# A helical minibinder against a Chromatiaceae Uma2 family endonuclease

The binder covered an arginine-rich surface of a Uma2 family endonuclease from Chromatiaceae. The site comprised one face of a long helix, a neighbouring loop and a helix from earlier in the chain, with hydrophobic side chains exposed among the charges.

Target sequence: MSSLTQPQPVRAPRPASPAEIARARLRRQPFPPDATIGIPFYDDEFDMAQTQAHSAMIRDLGQFLDRLADWTGLQVLSDNPVWYWVQEDDQQRILYPDFALADTRFIERVMATDLRLALEVVSTERPEKERKDSVRMRDRNAANGVPEFALLYPDLDDSRALRWFWLDEDDGRYREARLPADRRFRSQAVPGLELEALEPDQWRFGRKARLWYRGQRITSAEEEARRADLEASRADLEASRAGQEASRAEAAEAENARLRALLRQAGLE

Starting binder, 76 residues: MELFKELLAELNDEQLDEMVEMLDYTVANPAKSSDEKMKEFIRKFAEVEGVELSDELIEEILEYIKKLIKEEEAKQ

Computed backbone of the complex, before any changes:
């Protein structure tokens, strides 16, 4: 090989995306047994007011996401095990996001690289724990290529409602979205999904957000049944008013007939 | 309940949706709800939606909420 051939200029290979990197790492390691990694726990010293607001938001969000799953065909994970590549120590770990939406149809093993969106309902029991859990989960979702991430803040005394993050694949970091003028963050990872950050004067009972799909507010079956009951009550009132008007009209006609008969009898018509 | 039904007939669809949301949340979170706390929630709805509620109407809505709570407890 005495001559050096000058190759054509070659484009630099595209850097692997966060999801591609995480997927490669997850494939190289056997799945751990279905062992629970240190489950969140409750401490007898927890503040009951925080627990109630947190529980209420978890309940509502779970119902709304189940509804969304019915419309989209996505899998909803609610405090379910998800296999993450943890970049800090290059290990596979089972983590438990509060909620996630996955693009899998078969749920034997859900990997973080299968997630389209993850959501955390922030626990405010201890400020240092809050920061660690929120930042840690955010960074781990980013490292696994999860396109979008949301934080929800249940405490009515907390001035925050909803923070929305999207993955910048160029550097593998989340960027926080600015609140739009109509207060609805539009998901790119789940087309048609919008999360609305309610204004503080609309905050009720640990509810600071609404979910929308294709222009429809996402409601629970209980909310729909309650609306139907209220609509039935409105219909009953309208039927009662119509009946009263018909009775008045009938009475007026009867009186008219009576008066005309009296006039006829007296020879005045 | 007659005042409550009259109110419902006056609400537009958006206001009815807000009423449903208030009722659902109140029923789902009854553990520390006193009568006065529930009235506060009803007044908050009225403030947000720009609806005037008499004291009598507030009492009717409160009784409706208590009925709903009772029905939820009976399911258990």
């Amino acid at each position: 090989m005495s001559s050096l051939t000058q190759p054509q200029p070659v484009r630099a290979p595209r850097p692997a995306s966060p999801a591609e990197i995480a997927r490669a790492r997850l494939r190289r390691q056997p799945f751990p047994p279905d062992a629970t990694i240190g489950i969140p726990f409750y401490d007898d010293e927890f503040d009951m007011a925080q627990t109630q607001a947190h529980s209420a938001m978890i309940r509502d969000l779970g119902q709304f996401l189940d509804r969304l799953a019915d419309w989209t065909g996505l899998q909803v994970l609610s405090d379910n095990p998800v296999w993450y590549w943890v970049q800090e120590d290059d290990q596979q770990r089972i983590l438990y996001p509060d909620f996630a939406l996955a693009d899998t149809r078969f749920i034997e093993r859900v990997m973080a690289t299968d997630l389209r969106l993850a959501l955390e309902v922030v626990s405010t029991e201890r400020p240092e724990k809050e920061r660690k859990d929120s930042v840690r989960m955010r960074d781990r979702n980013a490292a696994n290529g999860v396109p979008e991430f949301a934080l929800l803040y249940p405490d009515l005394d907390d001035s925050r409602a909803l923070r929305w993050f999207w993955l910048d694949e160029d550097d593998g970091r989340y960027r926080e979205a600015r609140l739009p003028a109509d207060r609805r963050f539009r998901s790119q990872a789940v087309p048609g999904l919008e999360l609305e950050a309610l204004e503080p004067d609309q905050w009720r009972f640990g509810r600071k957000a609404r979910l929308w799909y294709r222009g429809q507010r996402i409601t629970s079956a209980e909310e729909e049944a309650r609306r139907a009951d209220l609509e039935a009550s409105r219909a009953d009132l309208e039927a009662s008013r119509a009946g009263q008007e018909a009775s008045r009209a009938e009475a007026a006609e009867a009186e008219n007939a009576r008066l005309r008969a009296l006039l006829r009898q007296a020879g005045l018509e | 309940m007659e005042l409550f039904k009259e109110l419902l007939a006056e609400l537009n669809d958006e206001q009815l949706d807000e009423m449903v949301e208030m009722l659902d949340y109140t029923v789902a979170n009854p553990a520390k709800s006193s009568d006065e706390k529930m009235k506060e929630f009803i007044r908050k709805f009225a403030e947000v939606e720009g609806v005037e509620l008499s004291d009598e109407l507030i009492e009717e809505i409160l009784e409706y909420i208590k009925k709903l709570i009772k029905e939820e407890e009976a399911k258990q």

In the starting design, binder helix 1 lay against Leu230, Arg234 and Leu237 of the target's long helix. Helix 2 presented acidic side chains to target arginines and reached the loop at target Phe205, which helix 3 also approached.

All structures and binding effects were predicted by computation, and none was measured experimentally. Each variant was built on the best design so far, called the current lead, and compared with it.

## The long helix and the arginine cluster

The first variant combined L8F and K32R. Leu8, in binder helix 1, rested against target Leu230 and Arg234, while Lys32, in a binder loop, grazed target Gln52. Predicted binding was reduced, and the starting design was kept. The variant could not be placed reliably on the target. A rigid ring may have fitted poorly in the leucine's space, but the two effects were not separated.

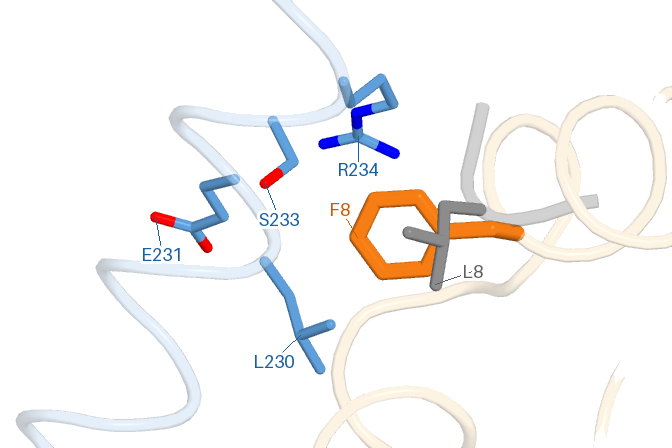
L8F near target Leu230, Glu231, Ser233 and Arg234, with the old side chain in gray, the new one in orange and target residues in blue. Only one of the repeated predictions is pictured each time, with dashes for its possible hydrogen bonds; the discussion ignores those that don't recur across predictions.

F4D and E21Y came next. Phe4 in binder helix 1 touched target Leu230, and Glu21 in helix 2 formed salt bridges with target Arg207, Arg210 and Arg217. This variant underperformed in silico and was set aside. No dependable binding geometry emerged, so either the loss of a hydrophobic side chain or the loss of a complementary charge could have been responsible.

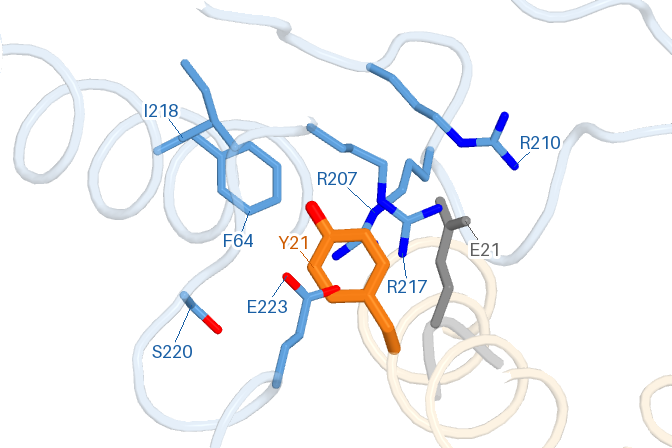
E21Y, superimposed on the earlier design's pose, with target Arg207, Arg210, Arg217 and Glu223.

E18D shortened an acidic side chain in binder helix 2 that had formed salt bridges with target Arg204 and Arg210. Predicted binding was greatly improved, and the variant became the current lead. Asp18 retained the bridge to Arg204 and lay against target Phe205. Further along the binder, Tyr25 gained a backbone hydrogen bond to target Gln52 and contact with Ala53, and Ala28 met target Ala56, although Asp24 lost its packing against target Glu223. The shorter acid may have let the helix settle more favorably while preserving charge pairing.

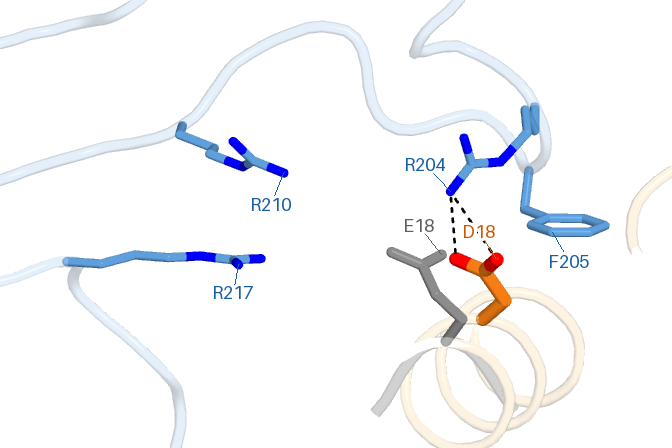
E18D with target Arg204, Phe205, Arg210 and Arg217.

On that background, V20W was paired with F41A. Val20 in binder helix 2 sat against target Arg227, whereas Phe41 in helix 3 had no persistent target contact in this lead. The pair was predicted to be very harmful and was dropped. The binder's position became uncertain. Tryptophan might have crowded the target's long helix, or alanine might have weakened the binder's own packing.

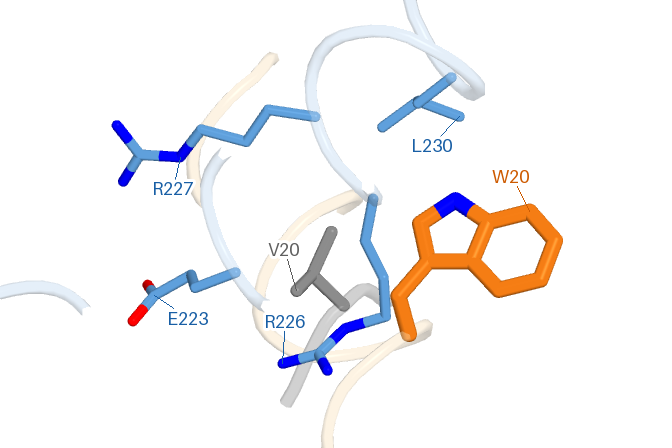
V20W with target Glu223, Arg226, Arg227 and Leu230.

D24N and Y25F altered neighbours in binder helix 2. Asp24 formed a salt bridge with target Arg226 but also lay near the like-charged Asp60. Tyr25 contacted target Gln52, Ala53, Ala56, Phe205 and Gly206. The substitutions were expected to reduce affinity and were not retained. Asn24 rested against target Glu223 without the salt bridge, and Phe25 only brushed Phe205 and Gly206. Contacts elsewhere were both gained and lost. Any relief of charge repulsion was apparently outweighed, though neither substitution was tested alone.

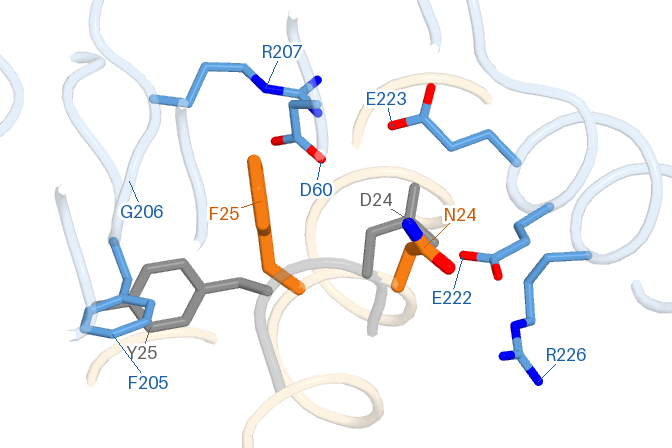
D24N and Y25F with target Asp60, Phe205, Gly206, Glu223 and Arg226.

## Helix 1 and the flanks of the site

A9S and D13R changed binder residues with only light contacts: Ala9 in helix 1 with target Arg234 and Leu237, and Asp13 in helix 2 with target Arg227 and Arg234. Predicted binding was sharply reduced, leaving the current lead in place. Ser9 remained peripheral, while Arg13 brought a positive charge close to target Arg227. Repulsion was a plausible cause, although a contribution from serine, which favors helices less than alanine, could not be excluded.

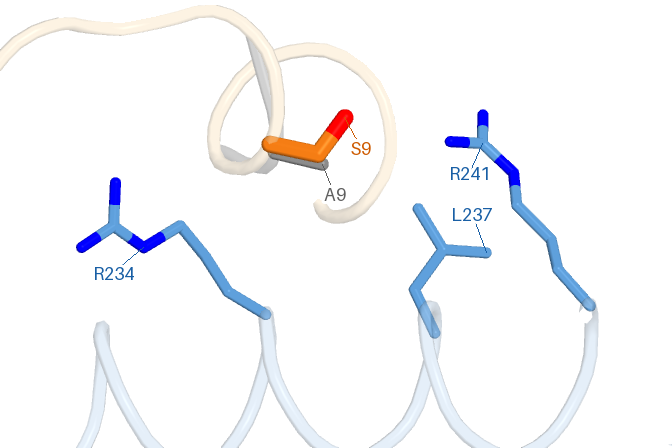
A9S with target Arg234, Leu237 and Arg241.

A9F alone put an aromatic ring in place of the same alanine, beside target Arg234 and Leu237. It underperformed the current lead in silico. Phe9 did pack against target Leu237 and Glu238, but binder Lys5 lost its contact with Leu237. The hydrogen bond from binder Asn29 to target Ser55 and the salt bridge from binder Glu72 to target Arg59 also disappeared. The added bulk seemed to gain local contact at the expense of the wider fit.

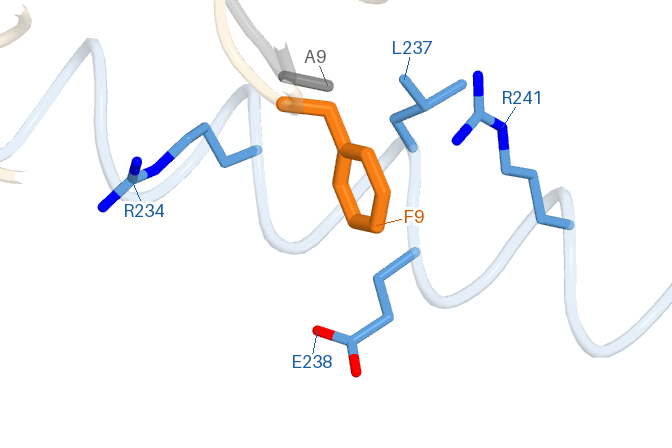
A9F with target Arg234, Leu237, Glu238 and Arg241.

Another variant joined K5R in binder helix 1 with V48S in helix 3. Lys5 had lain along target Ser233 and Leu237, and Val48 against target Arg204 and Phe205. The combination was predicted to be harmful and was discarded. Arg5 still met Leu237, and Ser48 hydrogen-bonded to Arg204 but no longer covered Phe205. Binder Glu49 gained a salt bridge to Arg204, while binder Tyr25 lost its hydrogen bond to target Gln52 and its contact with Ala53. The new polar interactions may not have repaid the lost hydrophobic packing.

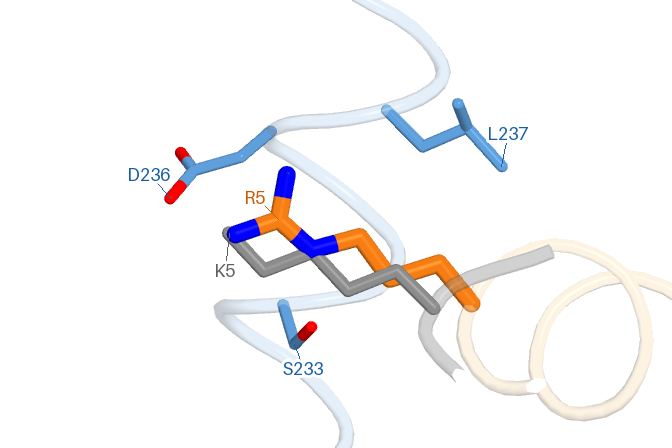
K5R with target Ser233, Asp236 and Leu237.

L11R affected the loop between binder helices 1 and 2, where Leu11 made a backbone hydrogen bond to target Arg234. The substitution was expected to reduce affinity greatly and was not kept. The model gave no trustworthy placement, so contacts did not explain the result. One possibility was that the leucine side chain helped hold the loop in shape for that bond.

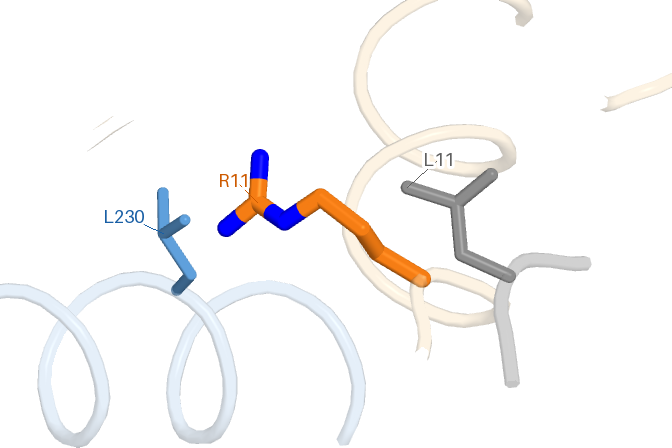
L11R, superimposed on the earlier design's pose, near target Leu230.

K5H was then combined with A28L. Binder Lys5 contacted target Ser233 and Leu237, and Ala28, at the end of binder helix 2, fitted against target Ser55 and Ala56. In silico, the variant underperformed the current lead by a wide margin. His5 only skimmed the lysine's partners, and Leu28 met target Arg59 instead. Binder Tyr25 lost its hold on target Gln52, as did binder Met19 on target Leu230. Histidine may have lacked reach, or leucine may have displaced the end of helix 2.

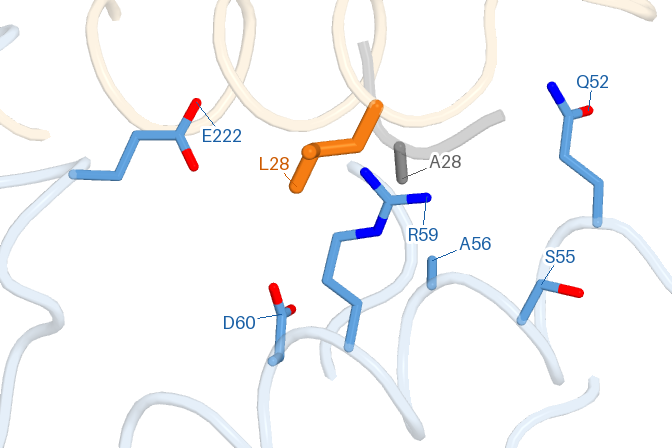
A28L with target Gln52, Ser55, Ala56 and Arg59.

L8T returned to binder Leu8, which lay against target Leu230 and Arg234 and made a backbone hydrogen bond to the latter. Predicted binding was reduced, and leucine was retained. Thr8 made only glancing contact with these residues, and packing was also lost between binder Lys5 and target Leu237 and between binder Leu23 and target Leu230. The smaller, polar, β-branched threonine probably filled the site poorly. The earlier variant containing L8F was also consistent with a preference for leucine's shape.

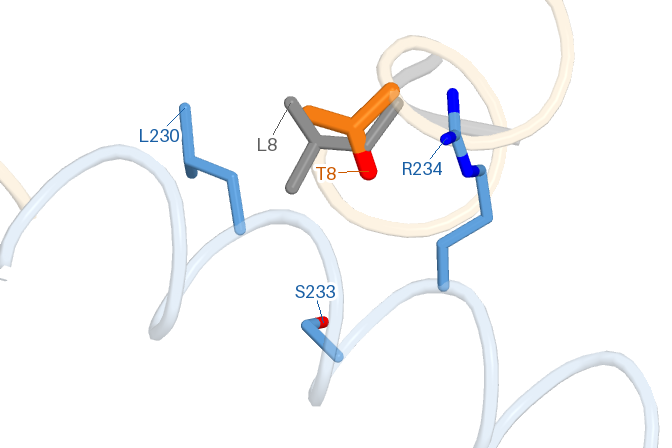
L8T with target Leu230, Ser233 and Arg234.

## Helix 3 and the target loop

E6Y and F45Q replaced Glu6 in binder helix 1, which touched target Leu237, and Phe45 in helix 3, which touched target Phe205. Together they were predicted to be strongly harmful, and neither was carried forward. No well-defined complex was obtained. Removing Phe45 could have disturbed aromatic packing or the binder's core, but the tyrosine's share remained unknown.

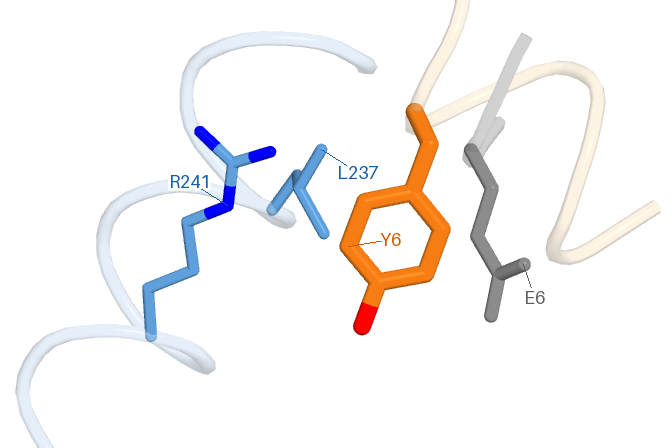
E6Y with target Leu237 and Arg241.

P30M was tested with V48W. Pro30, in a binder loop, had no lasting target contact, while binder Val48 lay against target Arg204 and Phe205. The variant outperformed the current lead in silico and replaced it. Trp48 kept both partners, and Met30 lightly touched target Gln52. Binder Asp24 gained a salt bridge to target Arg207 and contact with Glu223, and binder Ala28 met target Arg59, although binder Leu23 and Tyr25 gave up some contacts. The broad indole may have covered the target loop better than valine or serine, but removing the proline might also have let helix 2 adjust.

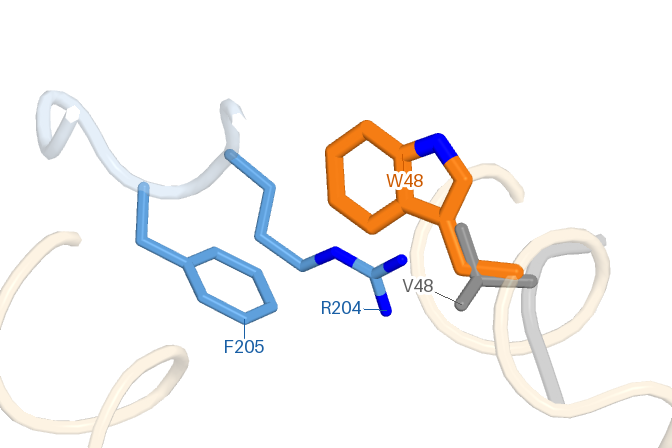
V48W with target Arg204 and Phe205.

F41Q and E49N were made in helix 3 of this new lead, where Phe41 contacted target Phe205 and Glu49 formed a salt bridge with target Arg204. The pair was predicted to be helpful and was adopted. Gln41 scarcely reached Phe205, and Asn49 had no stable target partner. Binder Glu21 and Phe45 also lost packing against Phe205, as did binder Val20 against target Arg226. These losses did not explain the improvement, which could not be assigned to either substitution.

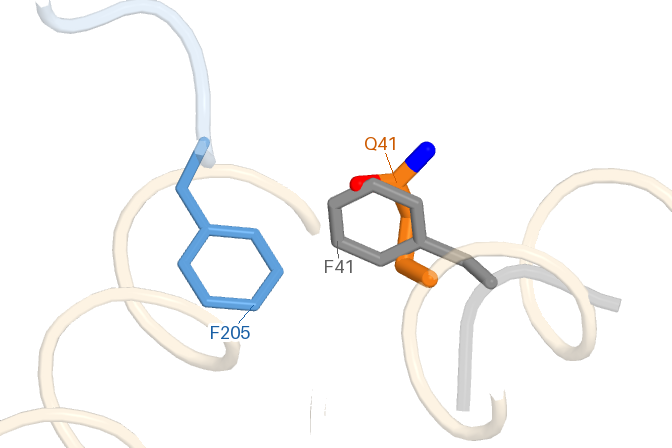
F41Q with target Phe205.

## The interface as a whole

The best design carried E18D, P30M, F41Q, V48W and E49N. It far outperformed the starting design in silico, and its interface was modelled with confidence.

Final binder sequence: MELFKELLAELNDEQLDDMVEMLDYTVANMAKSSDEKMKEQIRKFAEWNGVELSDELIEEILEYIKKLIKEEEAKQ

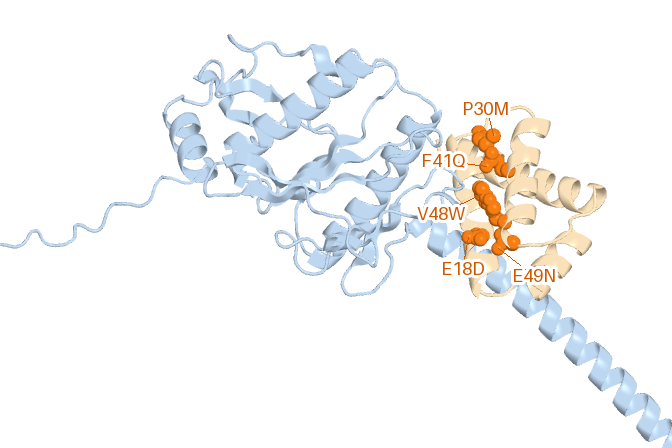
The final complex, with the target in pale blue, the binder in pale orange and side chains that differ from the start as orange spheres.

The predictions favored an acidic helix 2 facing the target's arginines. In the final model, binder Asp13 and Asp17 paired with target Arg227, Asp18 with Arg204, Glu21 with Arg207 and Arg217, and Asp24 with Arg59, Arg207 and Arg226. Length mattered as well as charge, since aspartate at position 18 gave the only gain traced to a single substitution.

The favored designs also covered the target's exposed hydrophobic residues. Binder Phe4, Leu8, Leu16, Leu23 and Tyr64 surrounded target Leu230, binder Met22 and Tyr25 met target Phe205, and binder Lys5 and Glu6 lay along target Leu237. Leucine was preferred at binder positions 8 and 11, and alanine at 9. Paired substitutions suggested, less firmly, compact residues at 20 and 28, a large aromatic at 48, and tolerance of neutral amides at 41 and 49. The predictions argued against positive charge near target Arg227, removal of the central acids of helix 2, and added bulk that gained a local contact while loosening others.